The target is an oxidized purine nucleoside triphosphate hydrolase from Parcubacteria group, an enzyme of the kind that clears oxidized nucleotides from the cell's pool. The binder is a minibinder of 63 residues. Every structure and every effect on binding described here was computed rather than measured, and whether any of these designs really binds is unknown.

Target sequence: MVQTIQSLCIQLKRRRCVETIRMTVCFPLTGTHIWLGKKKRSFGSGLWNGFGGRQKLGETIRETAKRESHEEAGIMLIRMKRVAVIRFVFRQTRIACEVHYHLSTQWRGVPVETEEMFPAIFEIDDIPYGTMWPADKLYLPVVLSGGLWVGTCIYSDPVKRRLIRLDLSETKRLPY

Starting binder sequence: MTEEEIREYFKENGISLKVKYDEETNEVTETVDFENREDLSDEKRLEHIEKASLLFQRVLKRR

Here is the predicted structure of the unmutated complex.
């Protein structure tokens, strides 16, 4: 099949992001409860999320998850499992976020408020999805149910956060 | 069956799950992937679909 130059440019534009940002998100779990933080500044401000952030040069994903959890909530992760990798694409911008999700069942300390996050504990059956990113009500329940997940999520933009598409697949092995 | 038992069932049977959403339909679709399982009878495929439906029904109630 031969694509026109215009058609190919549209496809490349839609599939090309100027920058892919690698990030981590960790959800500390205890019994039937989950710790979340309300983000106080920057990307996603005002929304509840797990603890995490952008990978620094020279860090592994595991090192990023530990560092960010310590910086944002003052906890030292001891036992964690990476359970999902989801690529978030914002249609309006040329930015993609590749998020590596972890669940942690063992850490030192109690989450405390920092400049970045206000932490609170929730029952897993009462997660505040209405004040989280729209896709969270779709991926977080299945991620918490077990298995390993990979996927892609398309939002309109980081301000209105309209969910356009989500594709999740269970996998036997996460990329990387 | 518990969620854990259903997930172990899928591991033992080599069955993968998918979750999709598209704003055009405004529907969440949960499906079972039978990739490389041409050996399964139709009866077995229906059994796997029924267990996947049970799992997703329980998981979705948390939303």
């Amino acid at each position: 099949m031969v694509q026109t130059i215009q058609s190919l440019c549209i496809q490349l534009k839609r599939r090309r992001c100027v920058e892919t940002i690698r990030m981590t998100v960790c959800f500390p779990l205890t019994g039937t409860h989950i710790w979340l933080g309300k983000k106080k500044r920057s990307f996603g401000s005002g929304l509840w999320n797990g603890f995490g952030g952008r990978q620094k040069l020279g860090e592994t994903i595991r090192e990023t998850a530990k560092r960010e959890s310590h910086e944002e909530a003052g906890i030292m992760l001891i036992r964690m499992k990476r359970v999902a990798v989801i690529r978030f694409v914002f249609r309006q911008t040329r930015i993609a976020c590749e998020v590596h999700y972890h669940l942690s069942t063992q850490w030192r300390g109690v989450p405390v408020e920092t400049e970045e996050m206000f932490p609170a504990i929730f029952e897993i059956d009462d997660i505040p999805y209405g004040t989280m990113w729209p896709a969270d009500k779709l991926y977080l329940p299945v991620v918490l149910s077990g298995g390993l997940w990979v996927g892609t999520c398309i939002y309109s933009d980081p301000v209105k956060r309209r969910l356009i598409r989500l594709d999740l697949s269970e996998t036997k092995r996460l990329p990387y | 069956m518990t969620e854990e038992e259903i997930r172990e069932y899928f591991k033992e049977n080599g069955i993968s799950l998918k979750v999709k959403y598209d704003e055009e339909t405004n529907e969440v679709t949960e499906t079972v992937d039978f990739e490389n399982r041409e050996d399964l009878s139709d009866e077995k495929r229906l059994e796997h679909i029924e267990k996947a439906s049970l799992l997703f029904q329980r998981v979705l109630k948390r939303r």

In the predicted complex, the binder laid its first strand along a target strand. The backbones of binder residues L17, V19, Y21 and E23 hydrogen bonded with the backbones of target residues E170, L168, L166 and I164. Side chains filled in around this ladder: L17 rested on the target's W149, K18 on S169, and Y21 on L138 and L163, while E23 formed a salt bridge with R162. From the binder's first helix, R7 paired with E170. From its second helix, V59 nestled against P141, V142 and S145, and R62 formed a salt bridge with D125. This design was the first parent sequence.

## Mutant 1: Y21I + E23F

Y21I and E23F together ranked far worse, so the parent sequence stayed. Binder residue Y21 had covered the target's L138 and L163, and E23 had paired with R162 while touching I164. The double mutant gave no pose reliable enough to show what replaced those contacts. Isoleucine is smaller than tyrosine and has no aromatic ring, which may have cost cover over L138 and L163, but the pair leaves each mutation's share unknown.

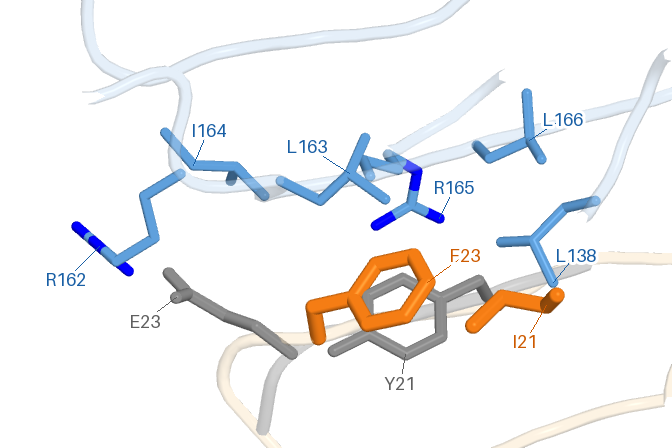
Y21I + E23F, with the old side chains in gray, the new ones in orange and target residues including L138, R162, L163 and I164 in blue. The close-ups each come from a single predicted structure, whose polar contacts are dashed; some don't hold up in repeat predictions, and the text doesn't count them.

## Mutant 2: L17I + V19I

With L17I and V19I, the mutant ranked about the same as the parent sequence, which was kept. I17 still rested on the target's W149 and kept its backbone pairing with E170, though a further hydrogen bond from the binder's backbone to E170 disappeared. I19 gained contact with V142, while R7 lost its packing on G146. All the side chains involved in the swaps are greasy and similar in size, which probably explains the small effect.

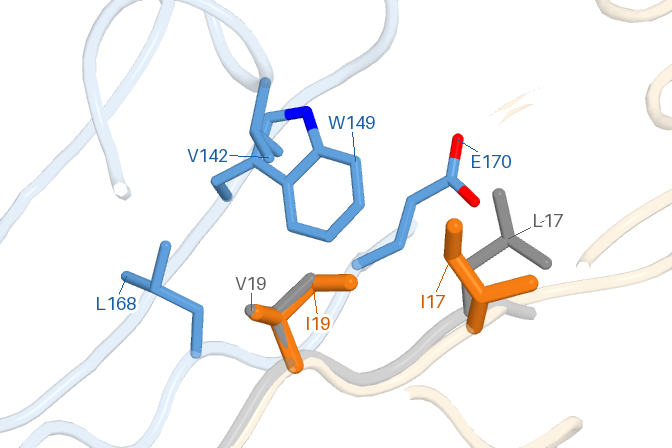
L17I + V19I beside target residues V142, W149, L168 and E170.

## Mutant 3: E23Y + R62H

Changing E23 to tyrosine and R62 to histidine gave a mutant that ranked far worse, and the parent sequence was retained. The two original residues had formed salt bridges at separate places, E23 with the target's R162 and R62 with D125. No trustworthy pose emerged for the mutant. Tyrosine's bulky ring may have suited position 23 poorly, but the paired changes cannot confirm that.

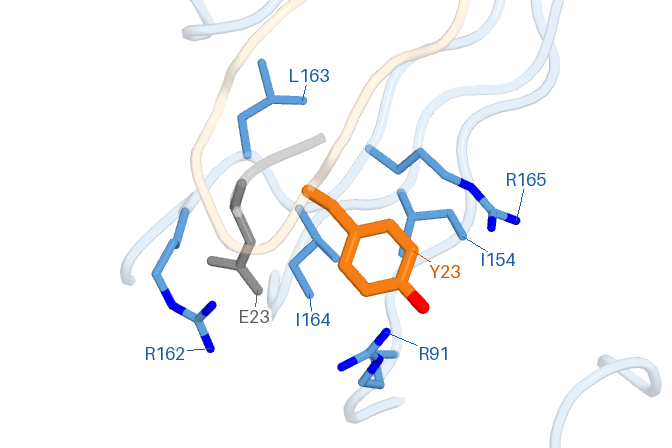
E23Y laid onto the earlier design's pose, near target residues R162, L163 and I164.

## Mutant 4: R7S

R7S ranked far worse, leaving the parent sequence in place. Binder residue R7 had packed on the target's G146 and formed a salt bridge with E170. Serine is short and uncharged, so it could not replace that salt bridge, a likely reason for the drop. The new contacts could not be read with confidence.

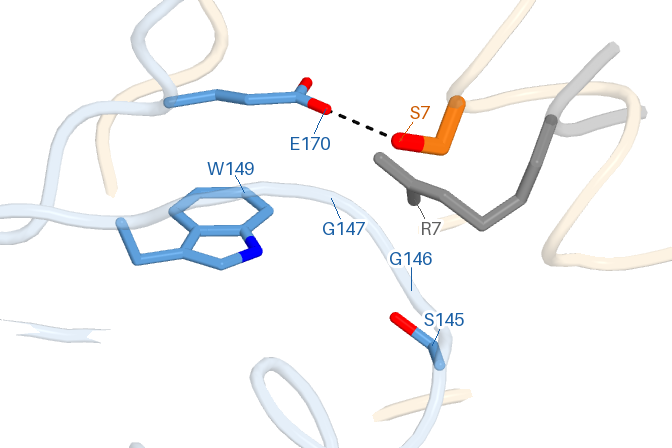
R7S, with target residues S145, G146, G147, W149 and E170.

## Mutant 5: R7Q

Here glutamine replaced the same arginine, and R7Q ranked worse, so the parent sequence was unchanged. Glutamine is longer than serine and polar, but it carries no charge. The lost attraction to the target's acidic E170 is again the probable reason, although the model did not settle on a dependable pose.

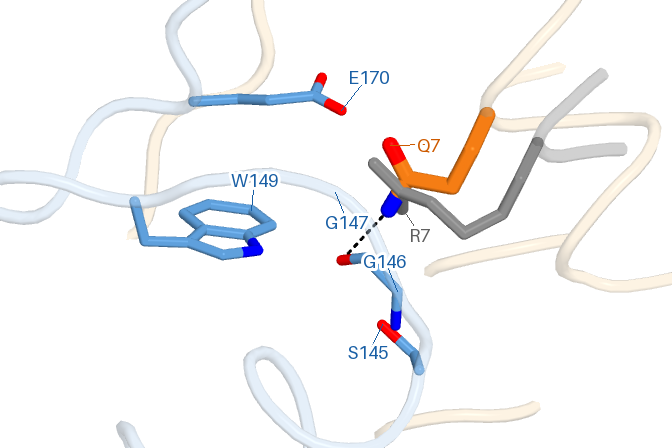
R7Q, with target residues S145, G146, G147, W149 and E170.

## Mutant 6: K18L

The K18L mutant ranked worse than the parent sequence, which was kept. K18 had packed on the target's S169, a small polar residue. Leucine offers neither charge nor polarity there, which may have made it a poorer neighbor. Its own contacts remained uncertain.

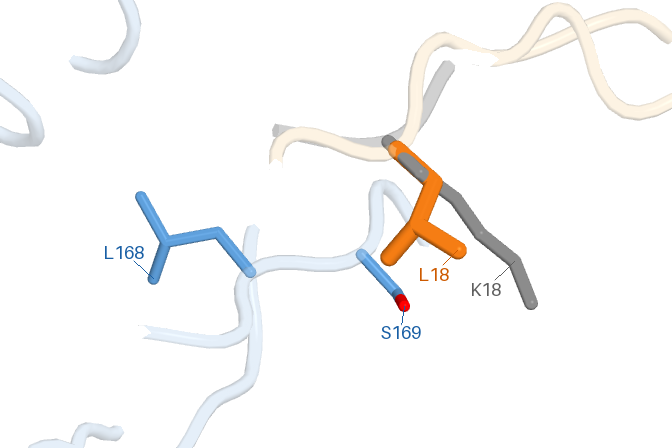
K18L laid onto the earlier design's pose, beside target residues L168 and S169.

## Mutant 7: K18R

Swapping lysine for arginine in K18R left the ranking about the same, and the parent sequence was not replaced. The contact with the target's S169 gave way to a salt bridge with D167. Both versions carry a positive charge, which plausibly accounts for the similar result.

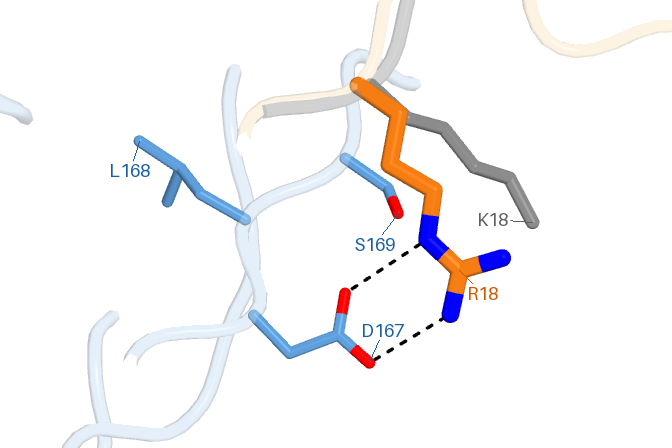
K18R, with target residues D167, L168 and S169.

## Mutant 8: E23A

E23A ranked better and became the new parent sequence. The salt bridge between binder residue E23 and the target's R162 was gone, yet A23 kept both its backbone hydrogen bond with I164 and its packing there. A small, uncharged side chain may simply have suited greasy I164 better than glutamate did.

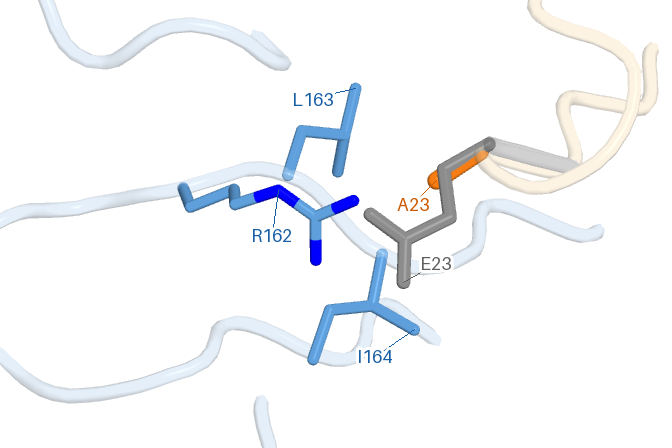
E23A, with target residues R162, L163 and I164.

## Mutant 9: R62N

R62N, built on the E23A design, ranked about the same, so that design remained the parent sequence. R62 had packed on the target's D125 and formed a salt bridge with it, whereas N62 made no lasting contact. Elsewhere, the binder's R63 gained packing on P141, which may have offset part of the loss.

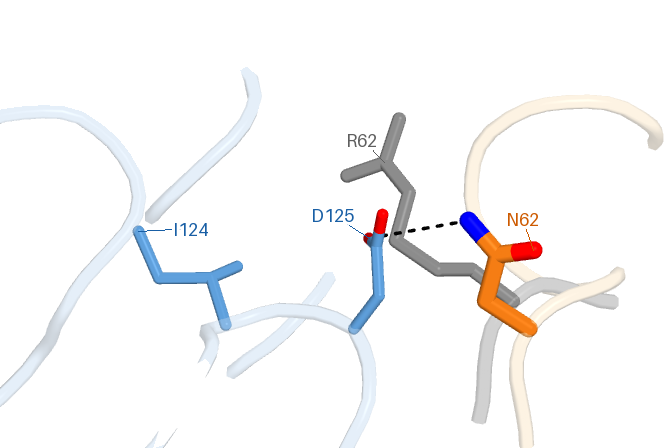
R62N, near target residues I124 and D125.

## Mutant 10: L17V + E30P

L17V and E30P, introduced together, produced a mutant that ranked better, and it became the new parent sequence. V17 still packed on the target's W149, added contact with E170 and kept its backbone pairing. Neither E30 nor P30 held steady contact with the target. Other changes went both ways: R7 gained a hydrogen bond to S145 and V59 packed on S145, but Y21 lost contact with I164 and R62 its salt bridge with D125. The contacts do not show which mutation helped.

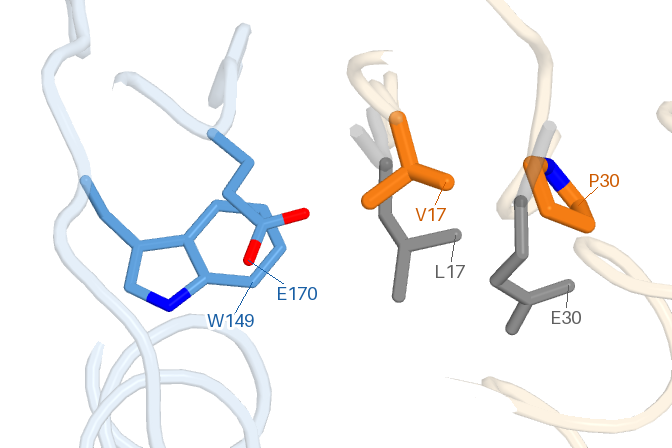
L17V + E30P, with target residues W149 and E170.

## Mutant 11: R7N + R63I

The combination of R7N and R63I ranked far worse, and the parent sequence stood. In the parent, R7 hydrogen bonded to the target's S145 and G146 and paired with E170, while R63 packed on Y129, K137 and P141 and hydrogen bonded to the backbone of K137. Both replacements are uncharged, so the salt bridge to E170, at least, could not survive. No reliable pose was available to divide the blame.

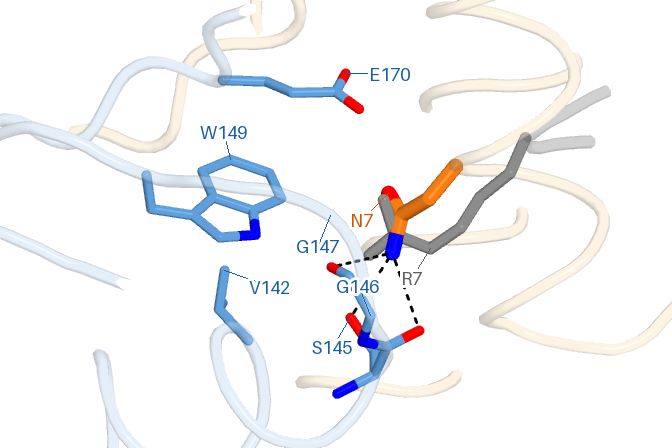
R7N, with target residues including S145, G146, W149 and E170.

## Mutant 12: L55K

L55K ranked far worse, so the parent sequence was carried on. Binder residue L55 had made no steady contact with the target, while K55 packed on W149. Despite that gain, R7 lost its hydrogen bonds to S145 and the backbone of G146, along with its packing on G146. Putting a charge where a greasy side chain had been may have disturbed the binder itself, though the contacts cannot prove it.

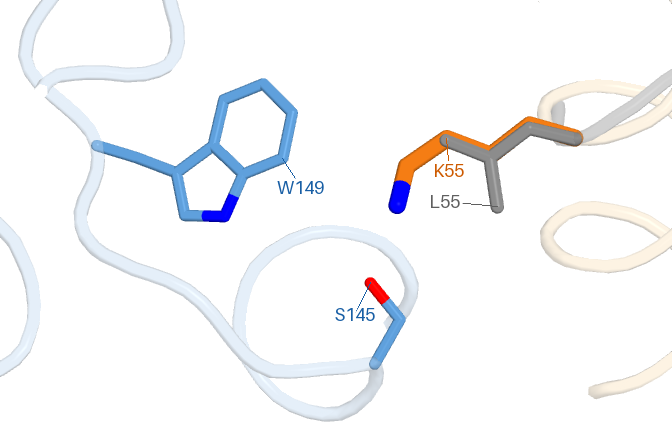
L55K, with target residues S145 and W149.

## Mutant 13: V28A

The V28A mutant ranked far worse, and the parent sequence was kept. Position 28 only grazed the target's L138 both before and after, so its direct contact explains little. Losses appeared elsewhere: V17 came away from W149, V19 from L168 and L60 from P141. The smaller alanine may have weakened support for the surrounding binder, but that is only a guess.

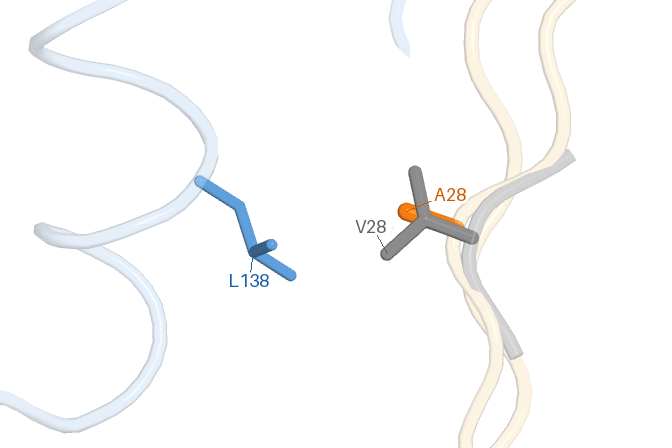
V28A, beside target residue L138.

## Mutant 14: K20S

K20S ranked better and was adopted as the new parent sequence. K20 had made only marginal contact with the target's L166 and D167, whereas S20 packed on D167. Serine's small size may have allowed this closer fit, even though a positive charge near an acidic residue was given up.

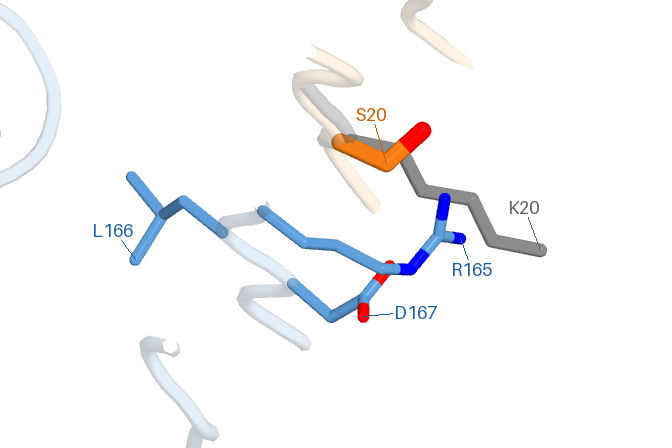
K20S, with target residues R165, L166 and D167.

## Mutant 15: L60E + R63L

Joining L60E with R63L gave a mutant that ranked far worse, so the parent sequence held. L60 had packed on the target's P141, and R63 had covered Y129, K137 and P141 while hydrogen bonding to the backbone of K137. A charged glutamate is a poor match for greasy P141, which may have contributed. With both residues changed and no dependable pose, the causes stay tangled.

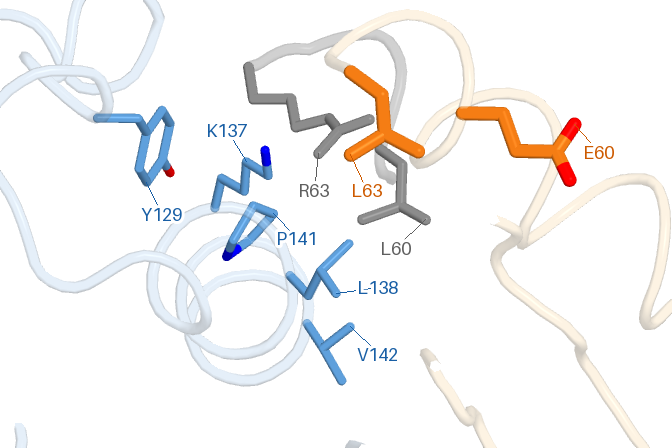
L60E + R63L laid onto the earlier design's pose, near target residues Y129, K137, L138, P141 and V142.

## Mutant 16: I15M + A23I

I15M and A23I together ranked better, and this mutant replaced the parent sequence. I15 had scarcely met the target's E170, and M15 made no steady contact. I23 kept the backbone hydrogen bond and packing with I164 and also packed on R162. Isoleucine's larger greasy surface probably helped, but I15M was not tested apart from it.

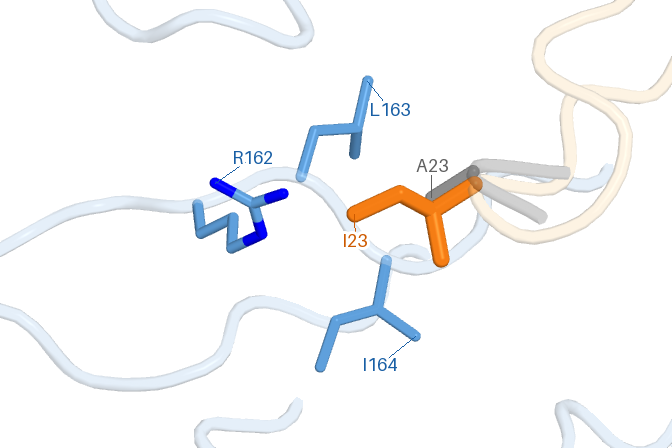
A23I, with target residues R162, L163 and I164.

## The final design

The last mutant was the overall best, and it ranked far better than the starting design. It carried I15M, L17V, K20S, E23I and E30P.

Final binder sequence: MTEEEIREYFKENGMSVKVSYDIETNEVTPTVDFENREDLSDEKRLEHIEKASLLFQRVLKRR

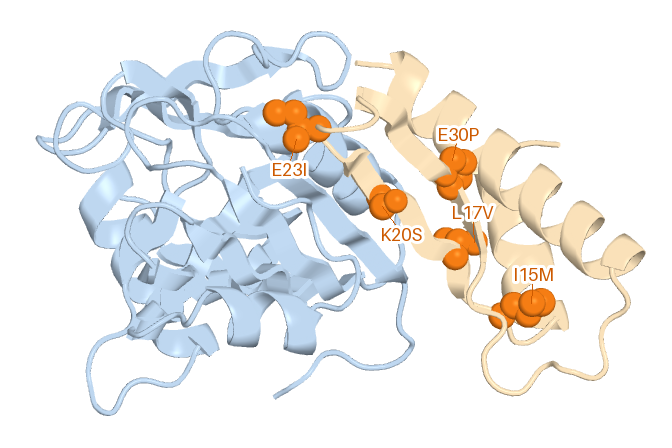
The whole final complex, with the target in pale blue, the binder in pale orange and the side chains that differ from the start as orange spheres.

## What this target wants from a binder

The predictions favor a binder strand paired with target residues I164 to E170. At position 17, a greasy side chain suits W149; valine arrived in a better-ranked pair, and isoleucine in a neutral one. Position 18 favors a positive charge, since arginine matched lysine and leucine did worse. At 20, serine was preferred to lysine.

Position 23 favors a modest greasy side chain over glutamate. Alanine improved the ranking alone, and isoleucine did so alongside I15M. Phenylalanine and tyrosine appeared only in poor pairs, so caution about aromatic rings there is provisional. So is the case for keeping Y21, whose only replacement was also paired.

R7 is the clearest charged anchor: neutral serine and glutamine both lost ground, consistent with a need to pair with E170. Not every salt bridge mattered as much, as E23 and R62 could each lose theirs without a worse ranking.

On the second helix, V59 and L60 offer greasy contact to P141, though V59 was never varied and L60 was changed only in a pair. Keeping R63 is reasonable, but its evidence is also paired. Finally, the predictions advise against a charge at 55 or a trimmed side chain at 28, even though neither original residue did much at the interface directly.